A minibinder against bacterial ribosomal protein uS5

The surface covered by the binder ran from a lysine-rich loop near the N-terminus of uS5, a protein of the small ribosomal subunit, across neighboring strands and onto a helix. Valines and isoleucines made up much of its middle, with charged side chains around the edge.

Target sequence: MKYQKTEKKEFEEKVIEISRISRTVKGGRRIRFRALVVIGNRNGKAGYGVAKSTEVVDAISKAINQAKKKMLTIQLNEHKSISREIKVKYASAQVILKPATTGTSLVAGGPVRSVVEAFGINNIISKNIGSANKINIVKAVFLALKRLS

Starting binder, 89 residues: DEEEEEEESEFERLVIEIFELIIEYLKNKDYSLVEFLKKVAKVLRGIDPDVLESFMEFLDAKVDQVNSKARELIDLVMMIAEEVAEKKQ

Predicted starting complex, target first:
């Protein structure tokens, strides 16, 4: 039996959102897909990407490549959490992150959970205020984590 | 005697092939998501539009019966199937 050689995957990939976008141009409508992805090693390193394409798979591929170019590395504490509470606003999205030590992993707003999981953060409490825009929420979480690193 | 010979339908072959791809992806932690999705898209492009529509209905009924990892993959497969179906019009 022959394997195709599969190199070890450095980052786990998660698609947070695929949106169908209609753009009106001369001659009609053009349909594009926008992919929001997060990738991470579950050990303090993650990135996100946003890309558009006329094909879903291509949009995802482009977003993953963007994420690989803009990786953030953070230092996790002994409880696999952040060092202190932080509040960040990005556009109209406001995210509050609080460290926790045990039995707590509730992450409000889905997108926050996807990001913290990609970093390998197990014990964190989050609260989203304002916008439910997933892209802005992800940007806010990354900005918060960057300020703590 | 006019007994009909049982024949595996295009739908049955599609279900088996796609779920084998899903299982292969889930079993191999190093398998690229993009490579998996490209294989799915290739399979779906070869499928008759009426069968493809039946397949999407089947996936929609299945999505609530599987774990969260499989659900994520099934959602992506459905989106690709919708894209392929629209392009065949």

Every structure and every effect on binding described here was computed, and none was measured in an experiment.

In the starting model, binder loop residues Lys29, Asp30 and Tyr31 lay along the target's Lys8 and Lys9. The binder's second helix met target Glu13, Val57 and Ser61. Its fourth helix crossed the strands from target Lys14 to Arg20 and Phe33, and also reached Glu55, Val56 and Val57. Each variant carried one swap in the binder and was compared with the reference, the best design up to that point, which at first was the starting binder.

V34S was predicted to be harmful. Val34, in the binder's second helix, had rested against Ser61 on the target helix, and with serine in its place the complex could not be modelled with confidence. Serine is smaller and more polar than valine, so the swap probably gave up useful nonpolar surface. A hydroxyl on the target does not guarantee that another hydroxyl will suit the position opposite.

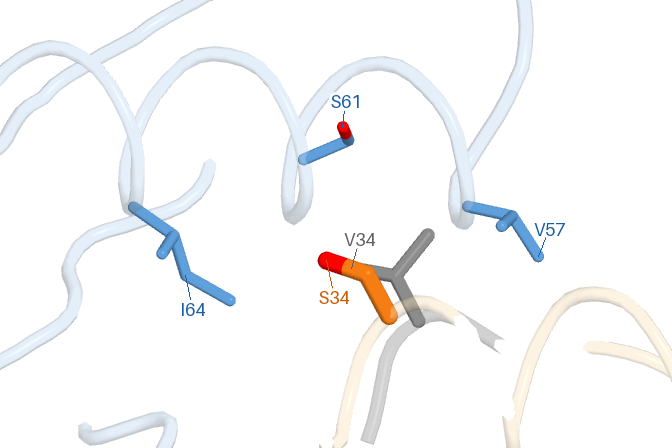
V34S is shown with target Val57, Ser61 and Ile64, with the old side chain gray, the new one orange and the target's residues blue. Throughout, dashed lines are the polar contacts of just the one model drawn; the description keeps to bonds found in a majority of the models.

With K29H, predicted affinity fell. The backbone of binder Lys29 had formed a hydrogen bond to target Lys9, whereas histidine only grazed that residue. Next door, binder Asp30 lost both its packing against target Lys8 and its hydrogen bond to the Lys9 backbone. The spread of the damage suggested that the side chain at position 29 influenced how the whole loop sat.

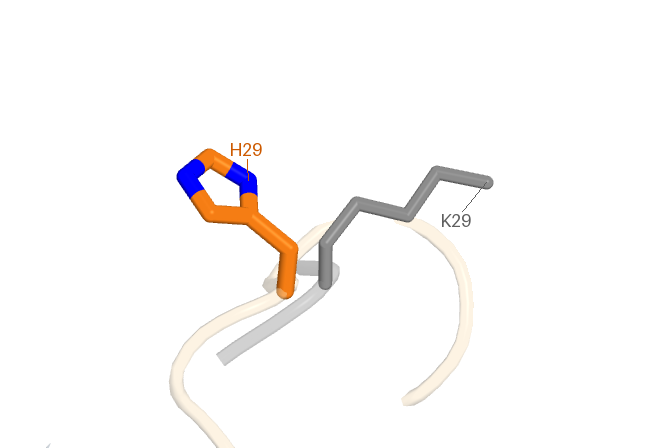
K29H is shown in close-up, with no target residue near enough to be drawn.

L33Y was predicted to be harmful as well. Leu33 of the binder's second helix had packed against Glu13 on a target strand, and the tyrosine variant gave no reliable binding arrangement. Glutamate has a short nonpolar stem on which a leucine can lie, and a larger, rigid ring may have fitted that space poorly.

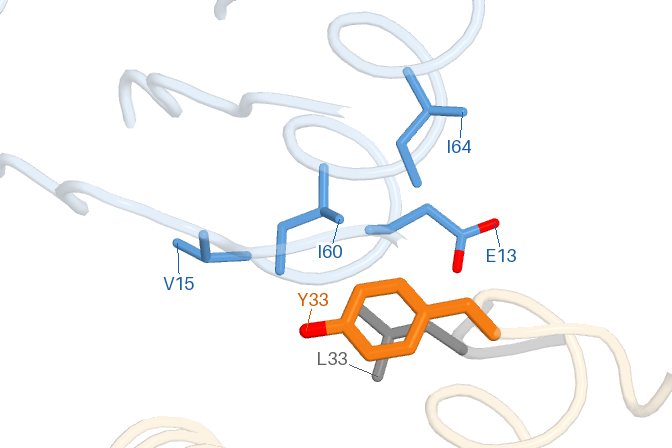
L33Y is shown with target Glu13, Val15, Ile60 and Ile64.

Predicted affinity fell sharply with L37V. Binder Leu37, a turn further along the same helix, had leaned on target Val57, but with valine the binder's placement became uncertain. Valine is shorter by one carbon and less comfortable in a helix, so it may have failed to reach the target or unsettled the binder.

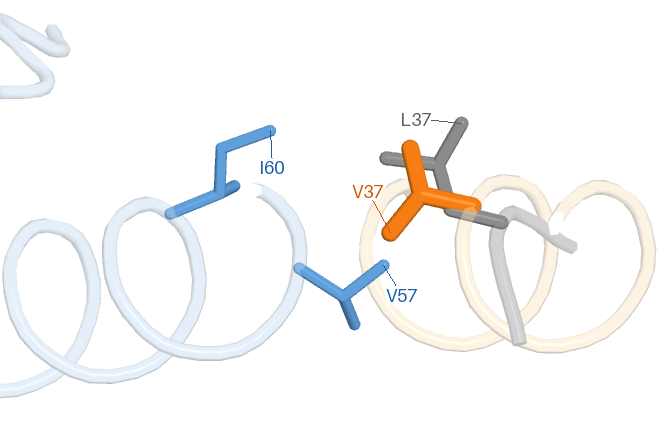
L37V is shown with target Val57 and Ile60.

The loop swap D30L was predicted to be very harmful. Binder Asp30 had packed on target Lys8 and hydrogen-bonded to the backbone of Lys9, and the leucine variant yielded no trustworthy model of the complex. A leucine side chain cannot form hydrogen bonds, and it lacks the negative charge that would complement a lysine-rich segment. Either loss could have mattered.

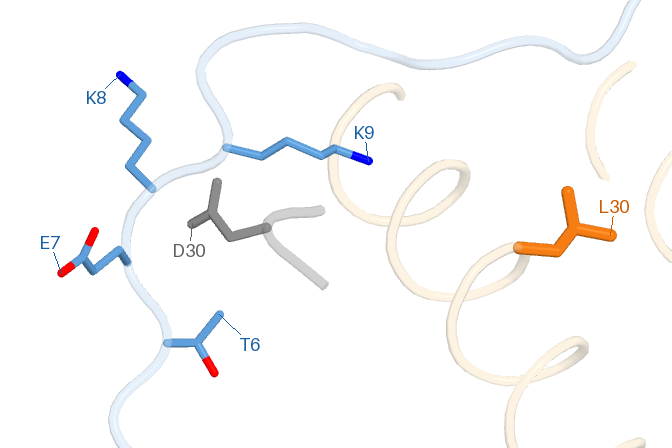
D30L is shown with target Thr6, Glu7, Lys8 and Lys9, with the variant laid onto the earlier design's pose.

L76F brought a large fall in predicted affinity. In the binder's fourth helix, Leu76 had sat on Val15 of the target strand, while phenylalanine left the docking in doubt. Both side chains are hydrophobic, which pointed to size or shape as the likely problem.

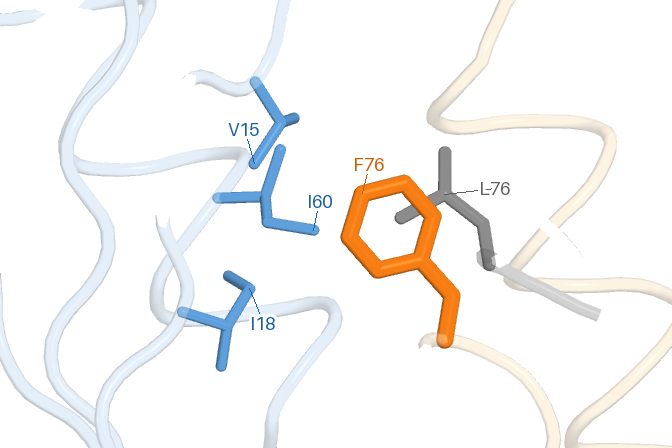
L76F is shown with target Val15, Ile18 and Ile60.

L33R was predicted to be strongly harmful. An arginine facing target Glu13 might look like a ready salt bridge, yet the packing of binder Leu33 on that glutamate gave way to a complex with no dependable geometry. Taken with the tyrosine variant, this suggested that position 33 needed a compact nonpolar side chain, even opposite a charged residue.

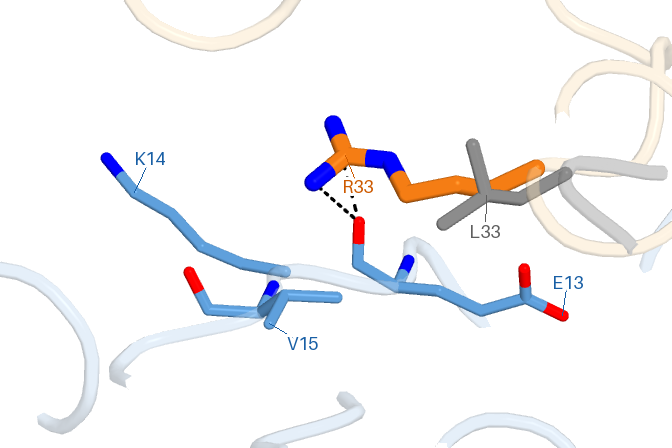
L33R is shown with target Glu13, Lys14 and Val15.

For L37F, predicted affinity fell steeply. The contact between binder Leu37 and target Val57 was again replaced by an uncertain model. Since a smaller and a larger hydrophobic residue had both done badly, the site seemed to depend on leucine's particular reach and shape.

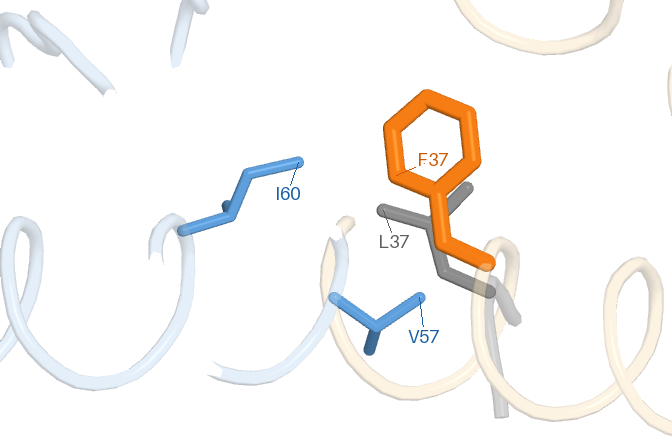
L37F is shown with target Val57 and Ile60.

D1S was predicted to be helpful, and this variant became the reference. Neither aspartate nor serine at the binder's N-terminus made lasting contact with the target. Far along the chain, binder Glu82 gained a salt bridge to target Arg20, which was already paired with binder Glu86. That bridge may have contributed, but the contacts did not explain how a swap at the first residue produced it.

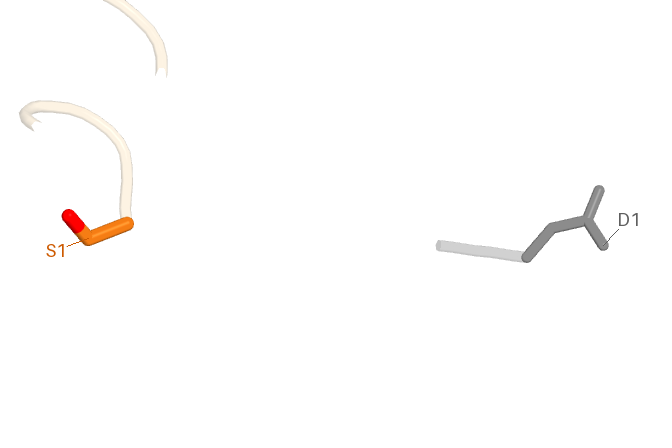
D1S is shown with the old binder laid onto the new pose and no target residue near enough to be drawn.

Predicted affinity rose with K29P, which was carried forward alongside D1S. Like the lysine before it, binder Pro29 hydrogen-bonded through its backbone to target Lys9, so no new contact accounted for the gain. Proline restricts backbone rotation and may have held the loop in a shape suited to the target. The swap also removed a positive charge near the target's lysines, though charge alone could not explain position 29, since the mostly neutral histidine had done worse than lysine.

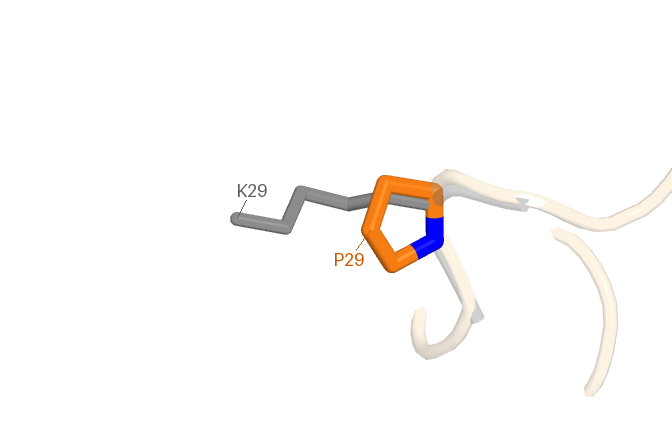
K29P is shown in close-up, with no target residue within drawing range.

I80L was predicted to be harmful. Ile80, in the binder's fourth helix, had packed on target Val57, and leucine touched both Val56 and Val57. The contacts gave no reason for the decline, and they showed that touching more of the target need not improve a prediction.

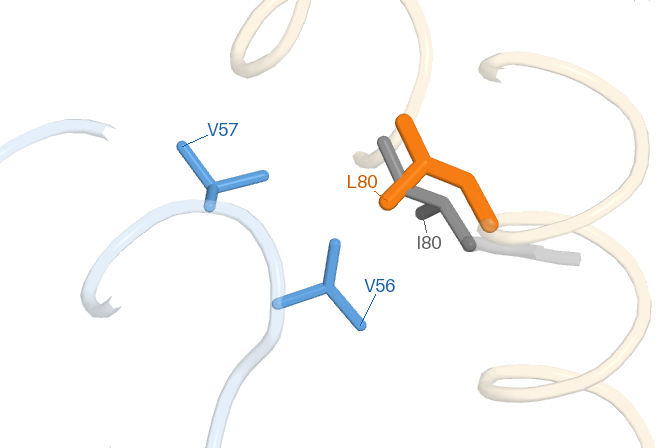
I80L is shown with target Val56 and Val57.

P29L sent predicted affinity sharply down. Where the backbone of binder Pro29 had bonded to target Lys9, leucine made only glancing contact, and binder Asp30 lost its hydrogen bond to the Lys9 backbone. Binder Glu83 picked up packing against target Glu55, which evidently did not compensate. As with histidine, the loop's hydrogen bonds suffered, supporting the idea that position 29 helped set its shape.

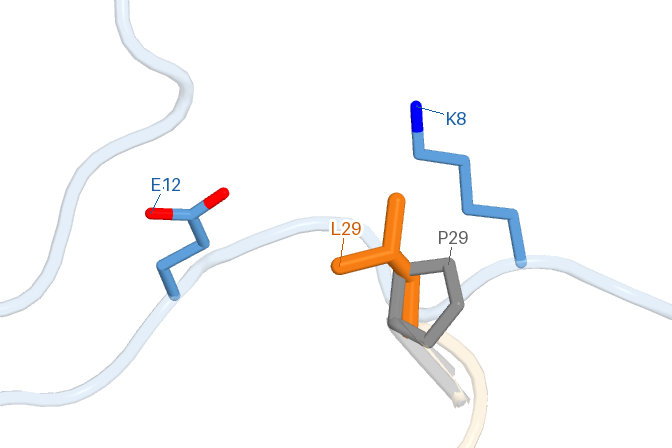
P29L is shown with target Lys8 and Glu12.

E7D was predicted to be harmless, with no real gain, and the reference stayed as it was. This position in the binder's first helix had no persistent contact with the target as either glutamate or aspartate. Shortening a side chain away from the interface while keeping its charge would be expected to matter little.

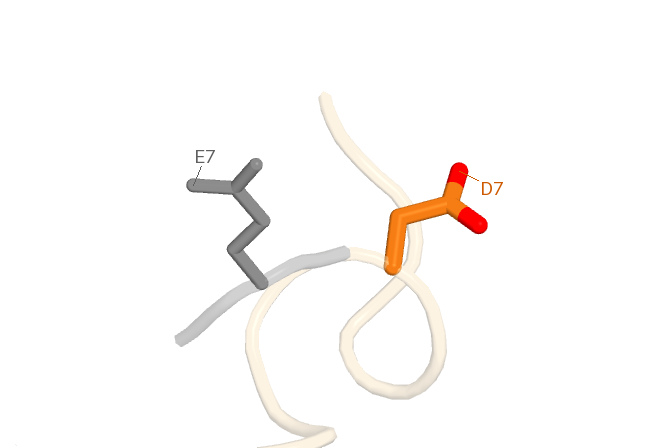
E7D is shown with the old binder laid onto the new pose and no target residue close enough to appear.

With M79I, predicted affinity rose, and the swap joined D1S and K29P in the reference. Met79 of the binder's fourth helix had by then been packing on target Ile18 and Val56, and isoleucine kept the same partners. Being branched and less flexible than methionine, it may have fitted these nonpolar residues more snugly or lost less freedom on binding.

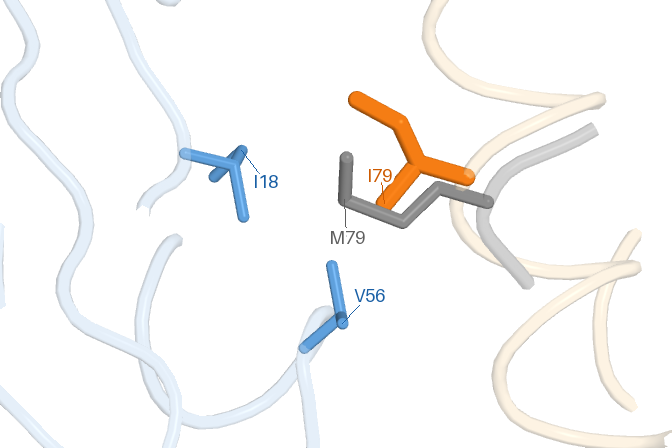
M79I is shown with target Ile18 and Val56.

E72N left predicted affinity essentially unchanged and was not kept. Glu72, in the binder's fourth helix, had formed a salt bridge with target Lys14, which the shorter, neutral asparagine merely brushed. The bridge apparently added little, as is common when water competes for both charges.

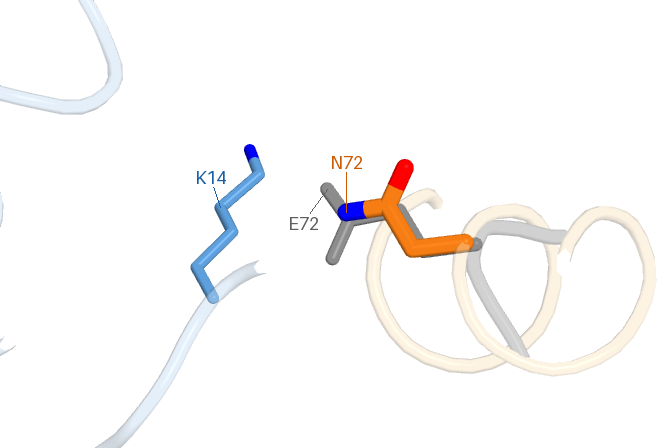
E72N is shown with target Lys14.

I80L, made this time on the reference containing Ile79, was predicted to be harmless but offered no advantage, so Ile80 stayed. Leucine once more extended the binder's contact from target Val57 to include Val56. The new neighbor at position 79 may have made it easier to accommodate, although the contacts did not reveal why the outcome differed.

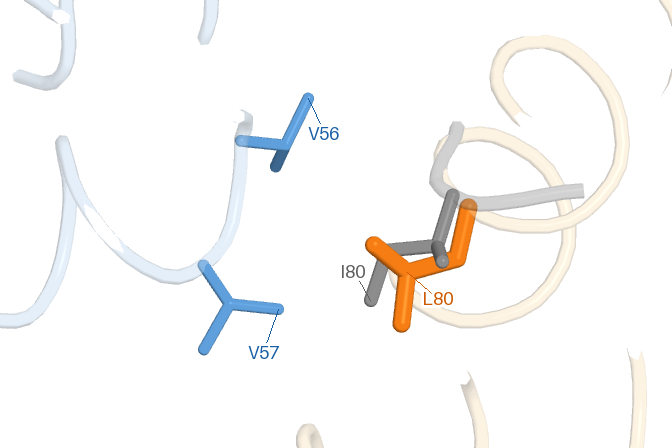
I80L is shown on the Ile79 background with target Val56 and Val57.

Predicted affinity held about level with S68E, and the swap was not adopted. Ser68, in the binder's fourth helix, had made no sustained contact with the target, and glutamate only skimmed target Lys14 and Arg113. The charges were complementary, but the encounter was probably too loose to count.

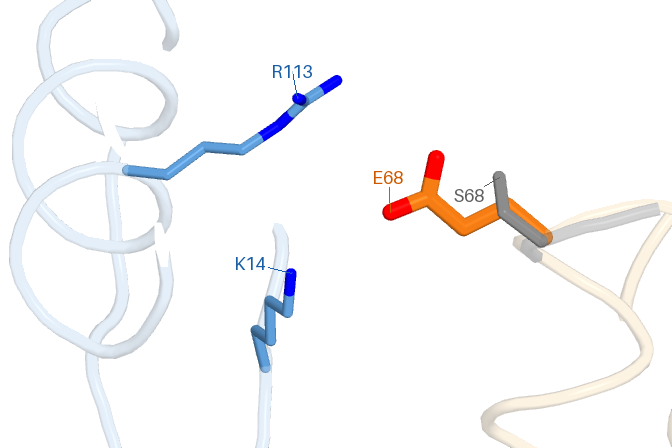
S68E is shown with target Lys14 and Arg113.

The best design overall combined D1S, K29P and M79I. Its predicted affinity was far above that of the starting binder, and its interface was modelled with confidence.

Final binder: SEEEEEEESEFERLVIEIFELIIEYLKNPDYSLVEFLKKVAKVLRGIDPDVLESFMEFLDAKVDQVNSKARELIDLVMIIAEEVAEKKQ

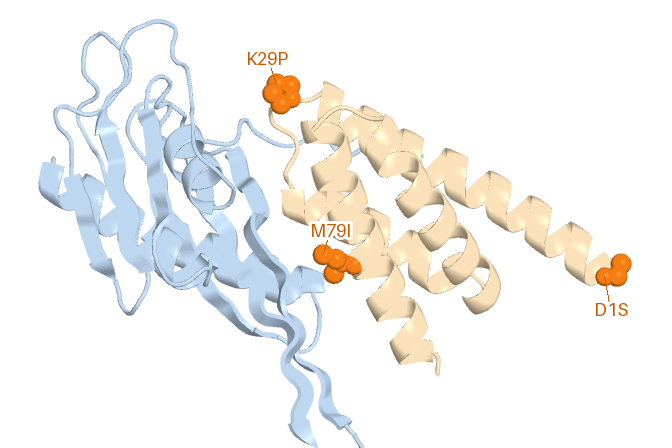
The whole final complex is shown with the target pale blue, the binder pale orange and the side chains that differ from the start as orange spheres.

For this target, the predictions favored closely fitted aliphatic side chains across the middle of the interface. On the binder's second helix, these were Leu33 against target Glu13, Val34 against Ser61, and Leu37 against Val57 and Ile60. On the fourth, they were Leu76 against target Val15, Ile79 against Ile18 and Val56, and Ile80 against Val57. Along target Lys8 and Lys9, the predictions favored a binder loop of Pro29, Asp30 and Tyr31 with its hydrogen bonds intact. Serine was preferred to aspartate at the binder's N-terminus, for reasons that remained unclear.

Polar contacts completed the modelled interface. Binder Glu82 and Glu86 paired with target Arg20, binder Glu83 packed on target Phe33 and Val56 and bonded to the Val56 backbone, and binder Lys87 bonded to the backbone of target Thr54. None of those binder positions was varied, so their importance was untested, while the salt bridge from binder Glu72 to target Lys14 appeared dispensable. The predictions argued against aromatic rings at binder positions 33, 37 and 76, arginine at 33, smaller side chains at 34 and 37, histidine or leucine at 29, and a hydrophobic replacement for Asp30.